Q: The target is a DUF3151 domain-containing protein from Actinomycetota.

Target sequence: MSNVTFNADGPPNIVLPDPPADLIAALTKALAQPQTHAAVAKVVRQFPEMPLSWATLGELVESQALDDQSKVEAYAYFRIGYHRGLDALRQNGWKGSGYVRWTHPSNTGFLRSLDGLRRMAEAIGENQESIRCADFLQMLDP

Starting minibinder: SRRRRRELLARLRAAKERFRRAEAAYEREARENGGDDVDTSVALEYHNAQLNFVIEKRFLENYLRQ

Structure prediction before any mutation:
């Protein structure tokens, strides 16, 4: 027998699962290495399904210099992290609506990927995609 | 410009301070829990603060090389 709970609180707040402790530790160790890009890329290889991996690599590449190669590379990493985050959202009850807020640390891999995609879309001249990303961020966490 | 340099320096100072606090919090919890049993939210803040500090250092370094 099912119980129907009436809920008038508006769209749900989605909280993604915590990243694995091993991922977080590996990223911390990698960021301390002199060959930081290579060390972080190895962590991404180990956890390619996690938005946090791709967001970290994307932000690292973005910080190097804003030449065309770095912009395109960072754009690609943020694009991947964004799509991994969408997969995770759908697996956790997101149906194209619902809040995904910065105040929940487990959401920040996806949110940083989407925000990075917003920045890099503008940087490579994809202005409509940048606007879409900005609007999406606002919808997720008003 | 001088305004941009001041902005980058202020950001770096804030990033360094956030990183020091997050590192201290992580180390305290690791010490109390015998190593690898640190709460995820504390570990994530340490990672996020470290990354932000690395990035802000690079932003300032890149600006100063221009």
């Amino acid at each position: 027998m099912s119980n129907v709970t009436f809920n008038a609180d508006g769209p749900p707040n989605i909280v993604l699962p915590d990243p694995p402790a091993d991922l977080i530790a590996a990223l911390t160790k990698a960021l301390a290495q002199p060959q930081t890009h290579a060390a972080v890329a190895k962590v991404v290889r180990q956890f390619p399904e996690m938005p946090l991996s791709w967001a970290t690599l994307g932000e690292l590449v973005e910080s190097q210099a804003l030449d065309d190669q770095s912009k395109v590379e960072a754009y690609a990493y943020f694009r991947i992290g964004y799509h991994r985050g969408l997969d995770a959202l759908r697996q956790n009850g997101w149906k194209g609506s619902g809040y995904v807020r910065w105040t929940h640390p487990s959401n920040t891999g996806f949110l940083r990927s989407l925000d990075g995609l917003r920045r890099m879309a503008e940087a490579i001249g994809e202005n409509q995609e940048s606007i879409r990303c900005a609007d999406f961020l606002q919808m997720l966490d008003p | 410009s001088r305004r941009r340099r001041r902005e980058l320096l202020a950001r770096l100072r804030a990033a360094k301070e956030r990183f020091r606090r997050a590192e201290a919090a992580y180390e305290r919890e690791a010490r109390e829990n015998g190593g690898d049993d640190v709460d995820t939210s504390v570990a994530l803040e340490y990672h996020n603060a470290q990354l932000n500090f690395v990035i802000e250092k690079r932003f300032l370094e890149n600006y100063l090389r221009q």

A: All structures and binding changes here are computed, and none is confirmed by measurement.

Q: What does H47L do in the binder's second helix?

A: It gives a better predicted binder and becomes the baseline. H47 lies against target L27 and hydrogen-bonds to target T56. Leucine gives up that bond but touches target I24, L27, T28 and L52, so this largely hydrophobic patch seems to favor nonpolar packing.

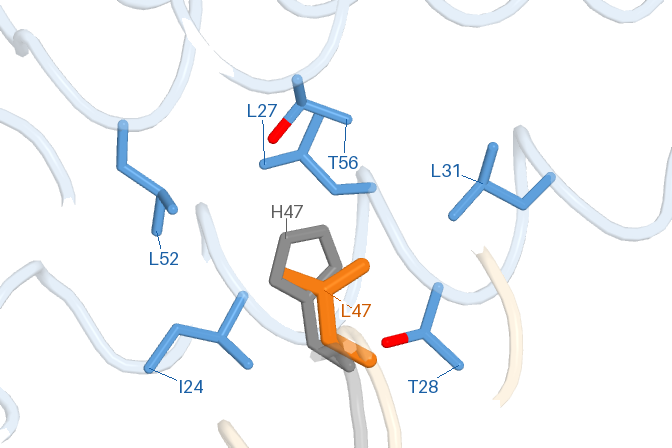
H47L beside target I24, L27, T28, L52 and T56, with the old side chain gray, the new one orange and target residues blue. Dashes in these pictures mark polar contacts in a single prediction; a bond that most other predictions lack is treated as absent in the text.

Q: What about L44E, I55L, R58Y and F59M together, along the same helix?

A: This design is a far poorer predicted binder. The original residues touch the target from I24 and P105 across to S63 and Q64. With the mutations, the binder cannot be placed reliably, so there are no new contacts to explain the loss.

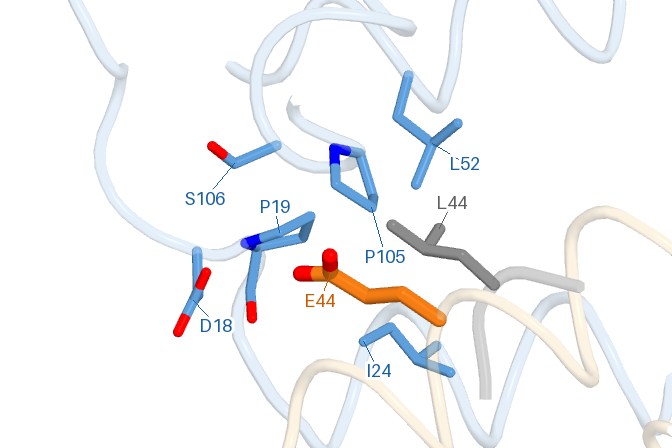
L44E with target D18, P19, I24 and P105.

Q: And T40H, earlier in that helix?

A: The result is a poorer predicted binder. T40 hydrogen-bonds to target D18. Histidine still touches D18 but bonds to the target's P19 backbone instead, while binder residues 50 and 58 lose contacts. The larger ring may shift how the helix sits.

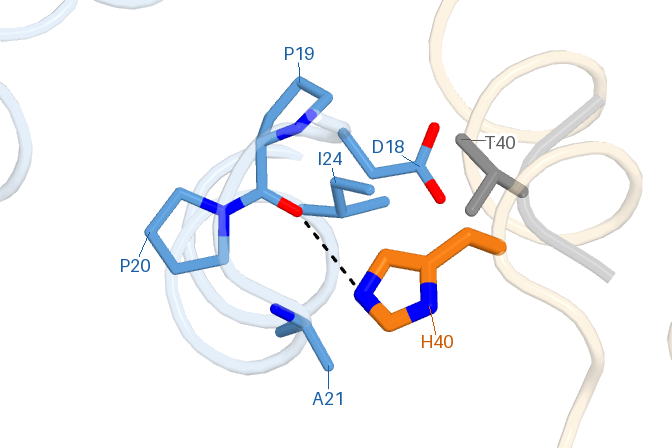
T40H near target D18 and P19.

Q: How does Q50H fare, midway along the helix?

A: It is about as good a predicted binder, and Q50 stays. Glutamine hydrogen-bonds to the target's T28 backbone and touches T28 and L31. Histidine rests against target L31 and A32, perhaps making up for the lost bond.

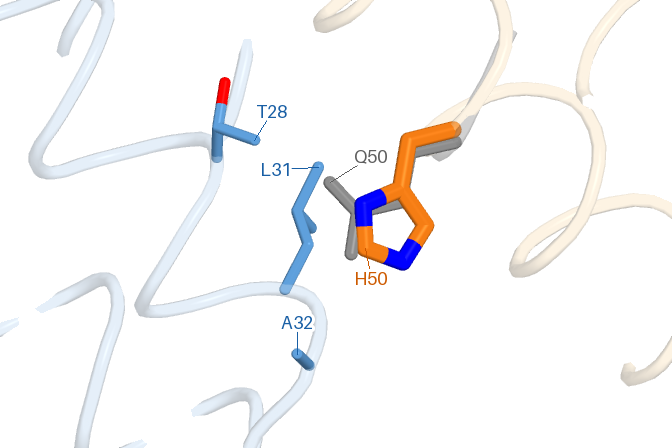
Q50H with target T28, L31 and A32.

Q: What happens with A43L, Y46N, L51M and N62I?

A: They make a poorer predicted binder. L43 only grazes target I24, N46 loses the tyrosine's contact with target T28, and I62 just brushes target L66. M51 keeps leucine's partners and adds target R112, but binder Q50 loses its hold on target T28 and L31. Weaker contact there may matter, though no single mutation can be blamed.

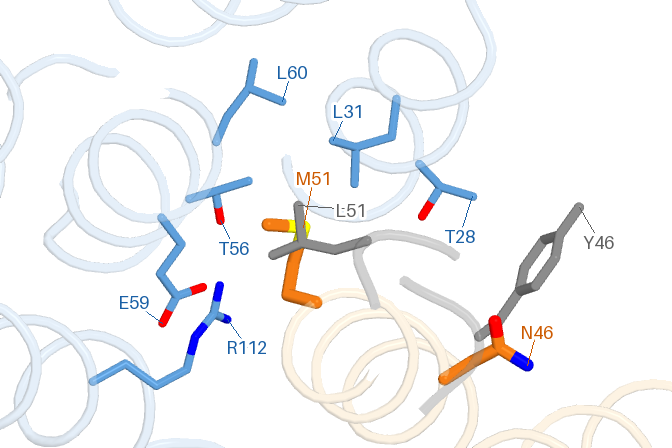
L51M and Y46N with target T28, L31, T56, E59 and R112.

Q: What does L44E do alone?

A: It yields a far poorer predicted binder. L44 sits against target I24 and P105. Glutamate touches target P19 and I24, but brings a negative charge close to target D18. Repulsion and the cost of burying a charge are likely causes, and could also account for the earlier design containing L44E.

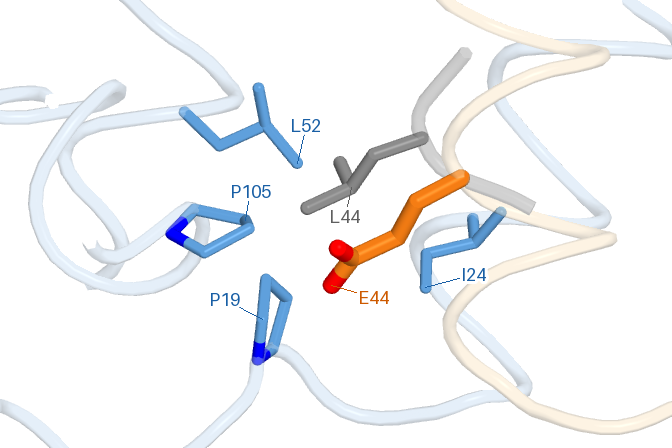
L44E among target P19, I24, L52 and P105.

Q: What about R58N, further along the helix?

A: This is a better predicted binder, and the baseline now carries H47L and R58N. Arginine leans on target L60 and Q64. The shorter asparagine touches target S63 and Q64 and hydrogen-bonds to S63, suggesting that a compact, neutral amide suits these polar residues.

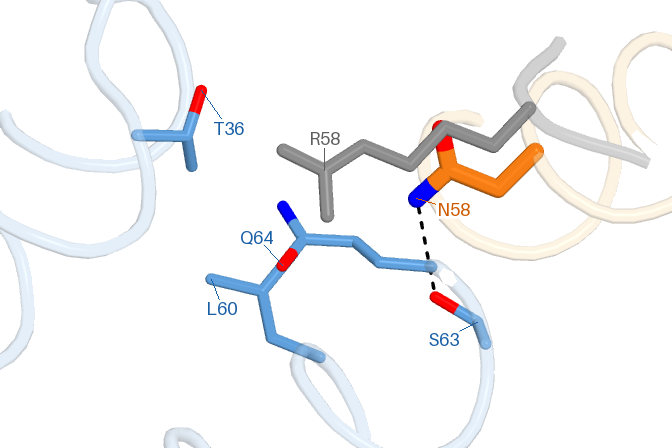
R58N beside target L60, S63 and Q64.

Q: And S41A, L44D, L51N and N62T together?

A: The combination is a far poorer predicted binder. D44 keeps only a faint touch on target I24, where leucine also reaches P19 and P105. N51 hydrogen-bonds to target E59 but leaves T56. A41 loses a marginal contact, while T62 adds a bond to the target's Q64 backbone. Making both leucines polar is probably costly, although their effects are not separated.

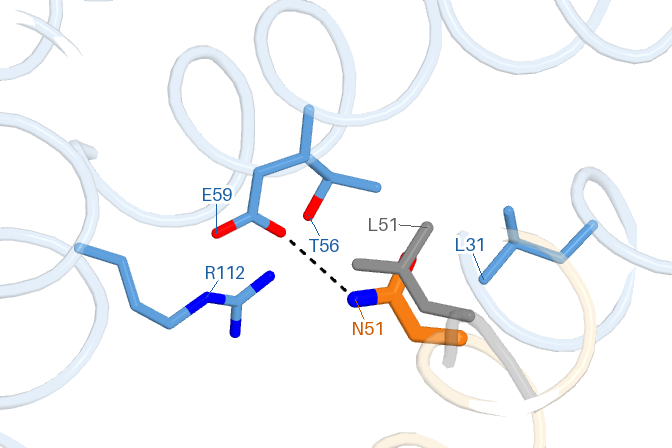
L51N with target L31, T56, E59 and R112.

Q: What does N62R do, near the helix's end?

A: It is neither a better nor a poorer predicted binder, so N62 stays. Arginine keeps asparagine's bond to the target's S63 backbone, adds one to the E62 backbone and reaches target A65 and L66. Binder L51 loses touch with target E59, which may offset the gains.

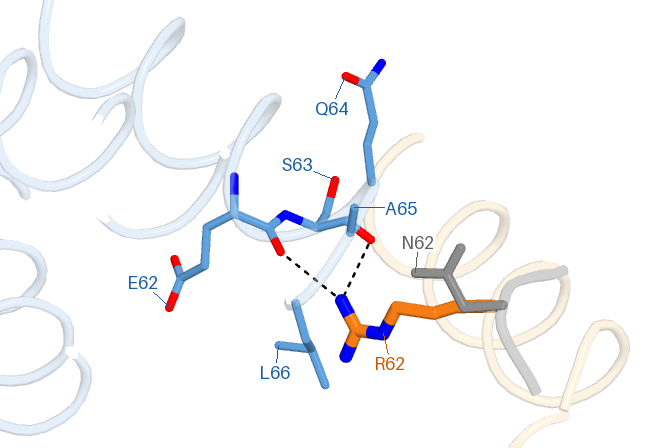
N62R along target E62, S63, A65 and L66.

Q: How does N58T compare with the baseline?

A: It is a poorer predicted binder. Threonine still touches target S63 and Q64, but the hydrogen bond to S63 disappears. Its shorter, branched side chain may be unable to place its hydroxyl suitably.

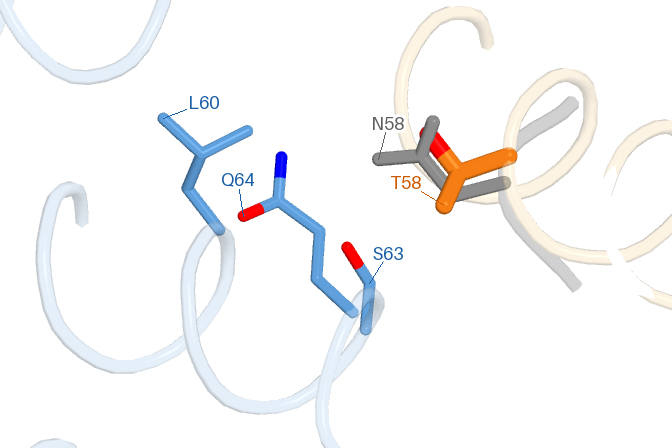
N58T next to target S63 and Q64.

Q: And N58D?

A: Aspartate makes a poorer predicted binder. It keeps asparagine's contacts, including the bond to target S63, so these do not explain the drop. A negative charge may be unwelcome on a target helix that carries E59 and E62.

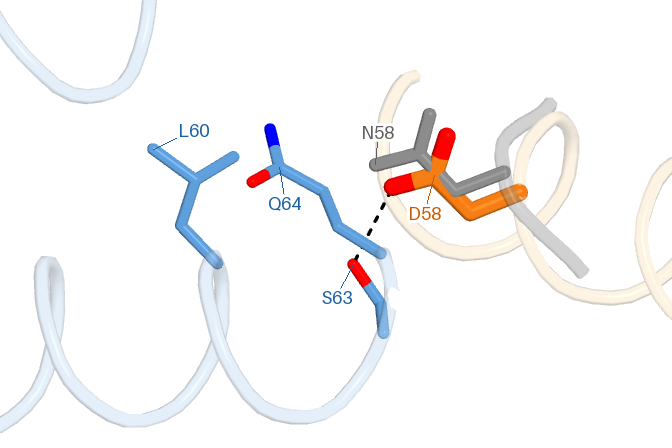
N58D next to target S63 and Q64.

Q: What about L51Y, in the middle of the interface?

A: That design is a far poorer predicted binder. Leucine fits against target L31, T56 and E59. Tyrosine hydrogen-bonds to E59 and reaches target R112, but leaves T56. Binder T40 also loses its bond to target D18, and binder L47 its contact with target L52, so the ring may be too bulky to let the helix settle.

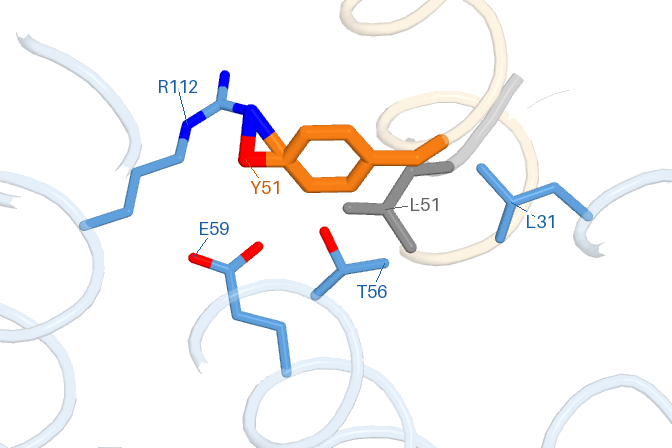
L51Y among target L31, T56, E59 and R112.

Q: What comes of A43Y, Y46E, Q50M and L51M?

A: A far poorer predicted binder results. Y43 reaches target I24 and A25, M50 adds target A32, and M51 adds target L60. However, E46 loses the tyrosine's contact with target T28, and M50 cannot keep glutamine's bond to that residue's backbone. These losses may outweigh the extra packing, but the cause is unresolved.

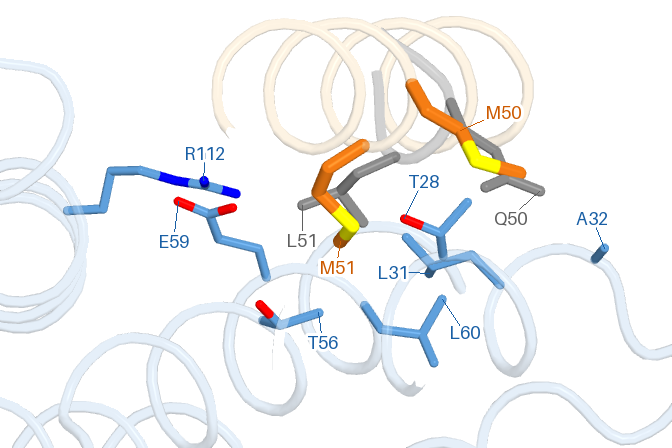
L51M and Q50M with target T28, L31, A32, T56 and L60.

Q: And L47G?

A: Glycine gives a poorer predicted binder. Leucine's packing with target I24, L27, T28 and L52 shrinks to glancing contact with T28 and L31. Removing the side chain probably leaves a gap, and glycine also tends to destabilize helices.

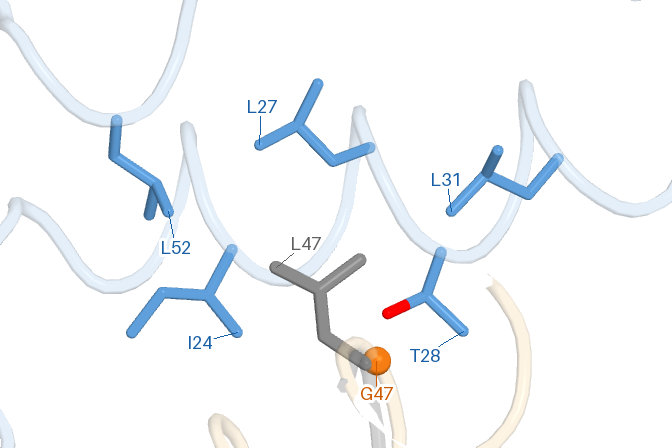
L47G facing target I24, L27, T28, L31 and L52.

Q: What about N33H in the first helix, with E45H, I55V and N62R in the second?

A: Together they make a better predicted binder, and all four join the baseline. Positions 33 and 45 have no lasting target contact before or after, and V55 touches target E59 and S63 as isoleucine does. R62 bonds to the target's E62 backbone in place of S63 and lies along Q64, A65 and L66. Binder N48 and N52 gain bonds to target T108 and R112, respectively, though binder T40 and L47 each lose an interaction. N62R alone makes little difference, so the gain seems to need at least one of the other mutations.

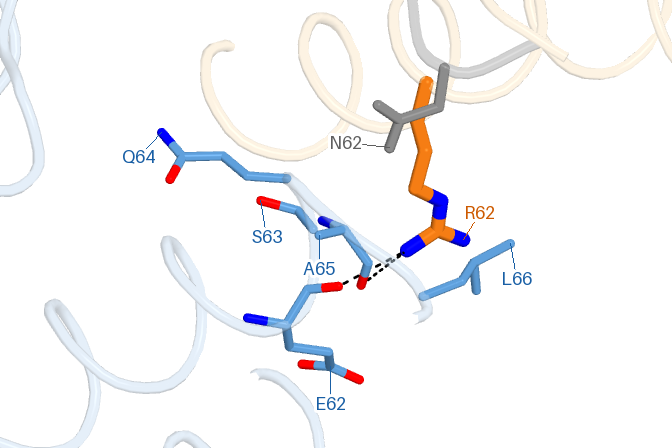
N62R with target E62, Q64, A65 and L66.

Q: How does L47N fare?

A: It is a poorer predicted binder. Asparagine trades packing against target I24 and L27 for a hydrogen bond to target T28. As with histidine, a polar bond seems not to replace leucine's hydrophobic fit.

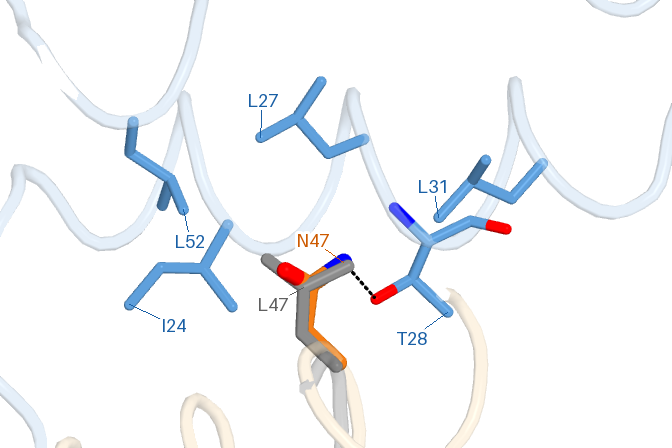
L47N near target I24, L27 and T28.

Q: What do Y46Q, V54K, V55Y and N58L do together?

A: They produce a far poorer predicted binder. K54, replacing a valine that hardly reaches the target, bonds to the target's L31 backbone, and Y55 adds a bond to target E62. But Q46 loses a faint contact with target T28, L58 cannot bond to target S63, and binder F59 loses touch with S63. Crowding by the tyrosine is possible but not isolated.

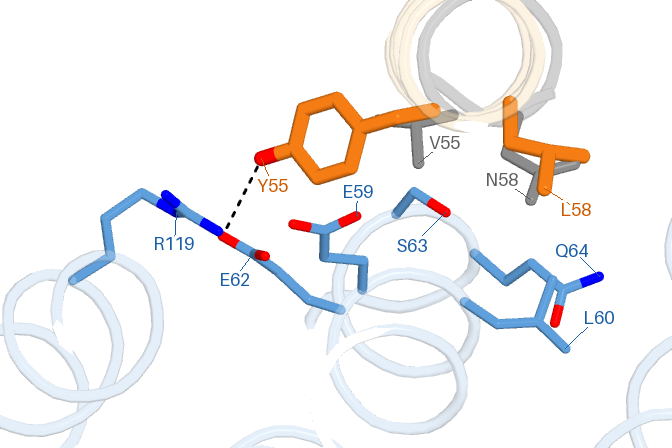
V55Y and N58L with target E59, E62, S63 and Q64.

Q: And N58L alone?

A: This is a poorer predicted binder. Leucine touches target S63 and Q64 without asparagine's hydrogen bond, and binder V55 loses contact with S63. The drop is smaller than in the combined design, suggesting that the other mutations add to the loss there.

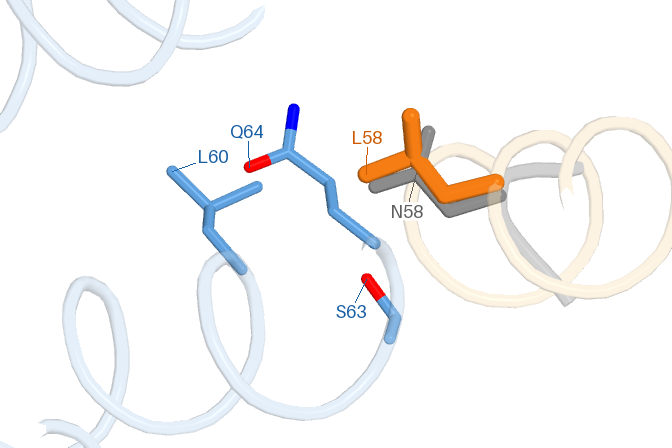
N58L beside target S63 and Q64.

Q: Which design is best overall?

A: The baseline with N33H, E45H, H47L, I55V, R58N and N62R, a far better predicted binder than the start, with a confidently modelled interface.

Final sequence: SRRRRRELLARLRAAKERFRRAEAAYEREAREHGGDDVDTSVALHYLNAQLNFVVEKNFLERYLRQ

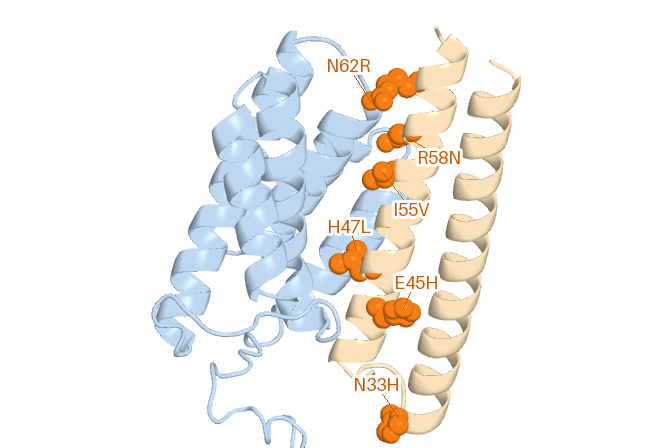
The final complex, with the target pale blue, the binder pale orange and side chains that differ from the start as orange spheres.

Q: What does this target want from a binder?

A: The predictions favor a helix with leucines at 44, 47 and 51, covering target P19, I24, P105, L27, L31 and T56. At 58 they favor asparagine, a neutral hydrogen-bond partner for target S63, and at 40, threonine over histidine beside target D18.

In the best model, binder N48 and N52 bond to target R112, and V55 and F59 touch target S63. Binder Q50, R62 and R65 bond to the target's backbone, though histidine at 50 or asparagine at 62 does about as well in single comparisons.

The predictions disfavor negative charge at 44 or 58, glycine or the tested polar residues at 47, tyrosine at 51, and side chains at 58 that miss the bond to target S63. An added hydrogen bond generally does not make up for lost hydrophobic packing.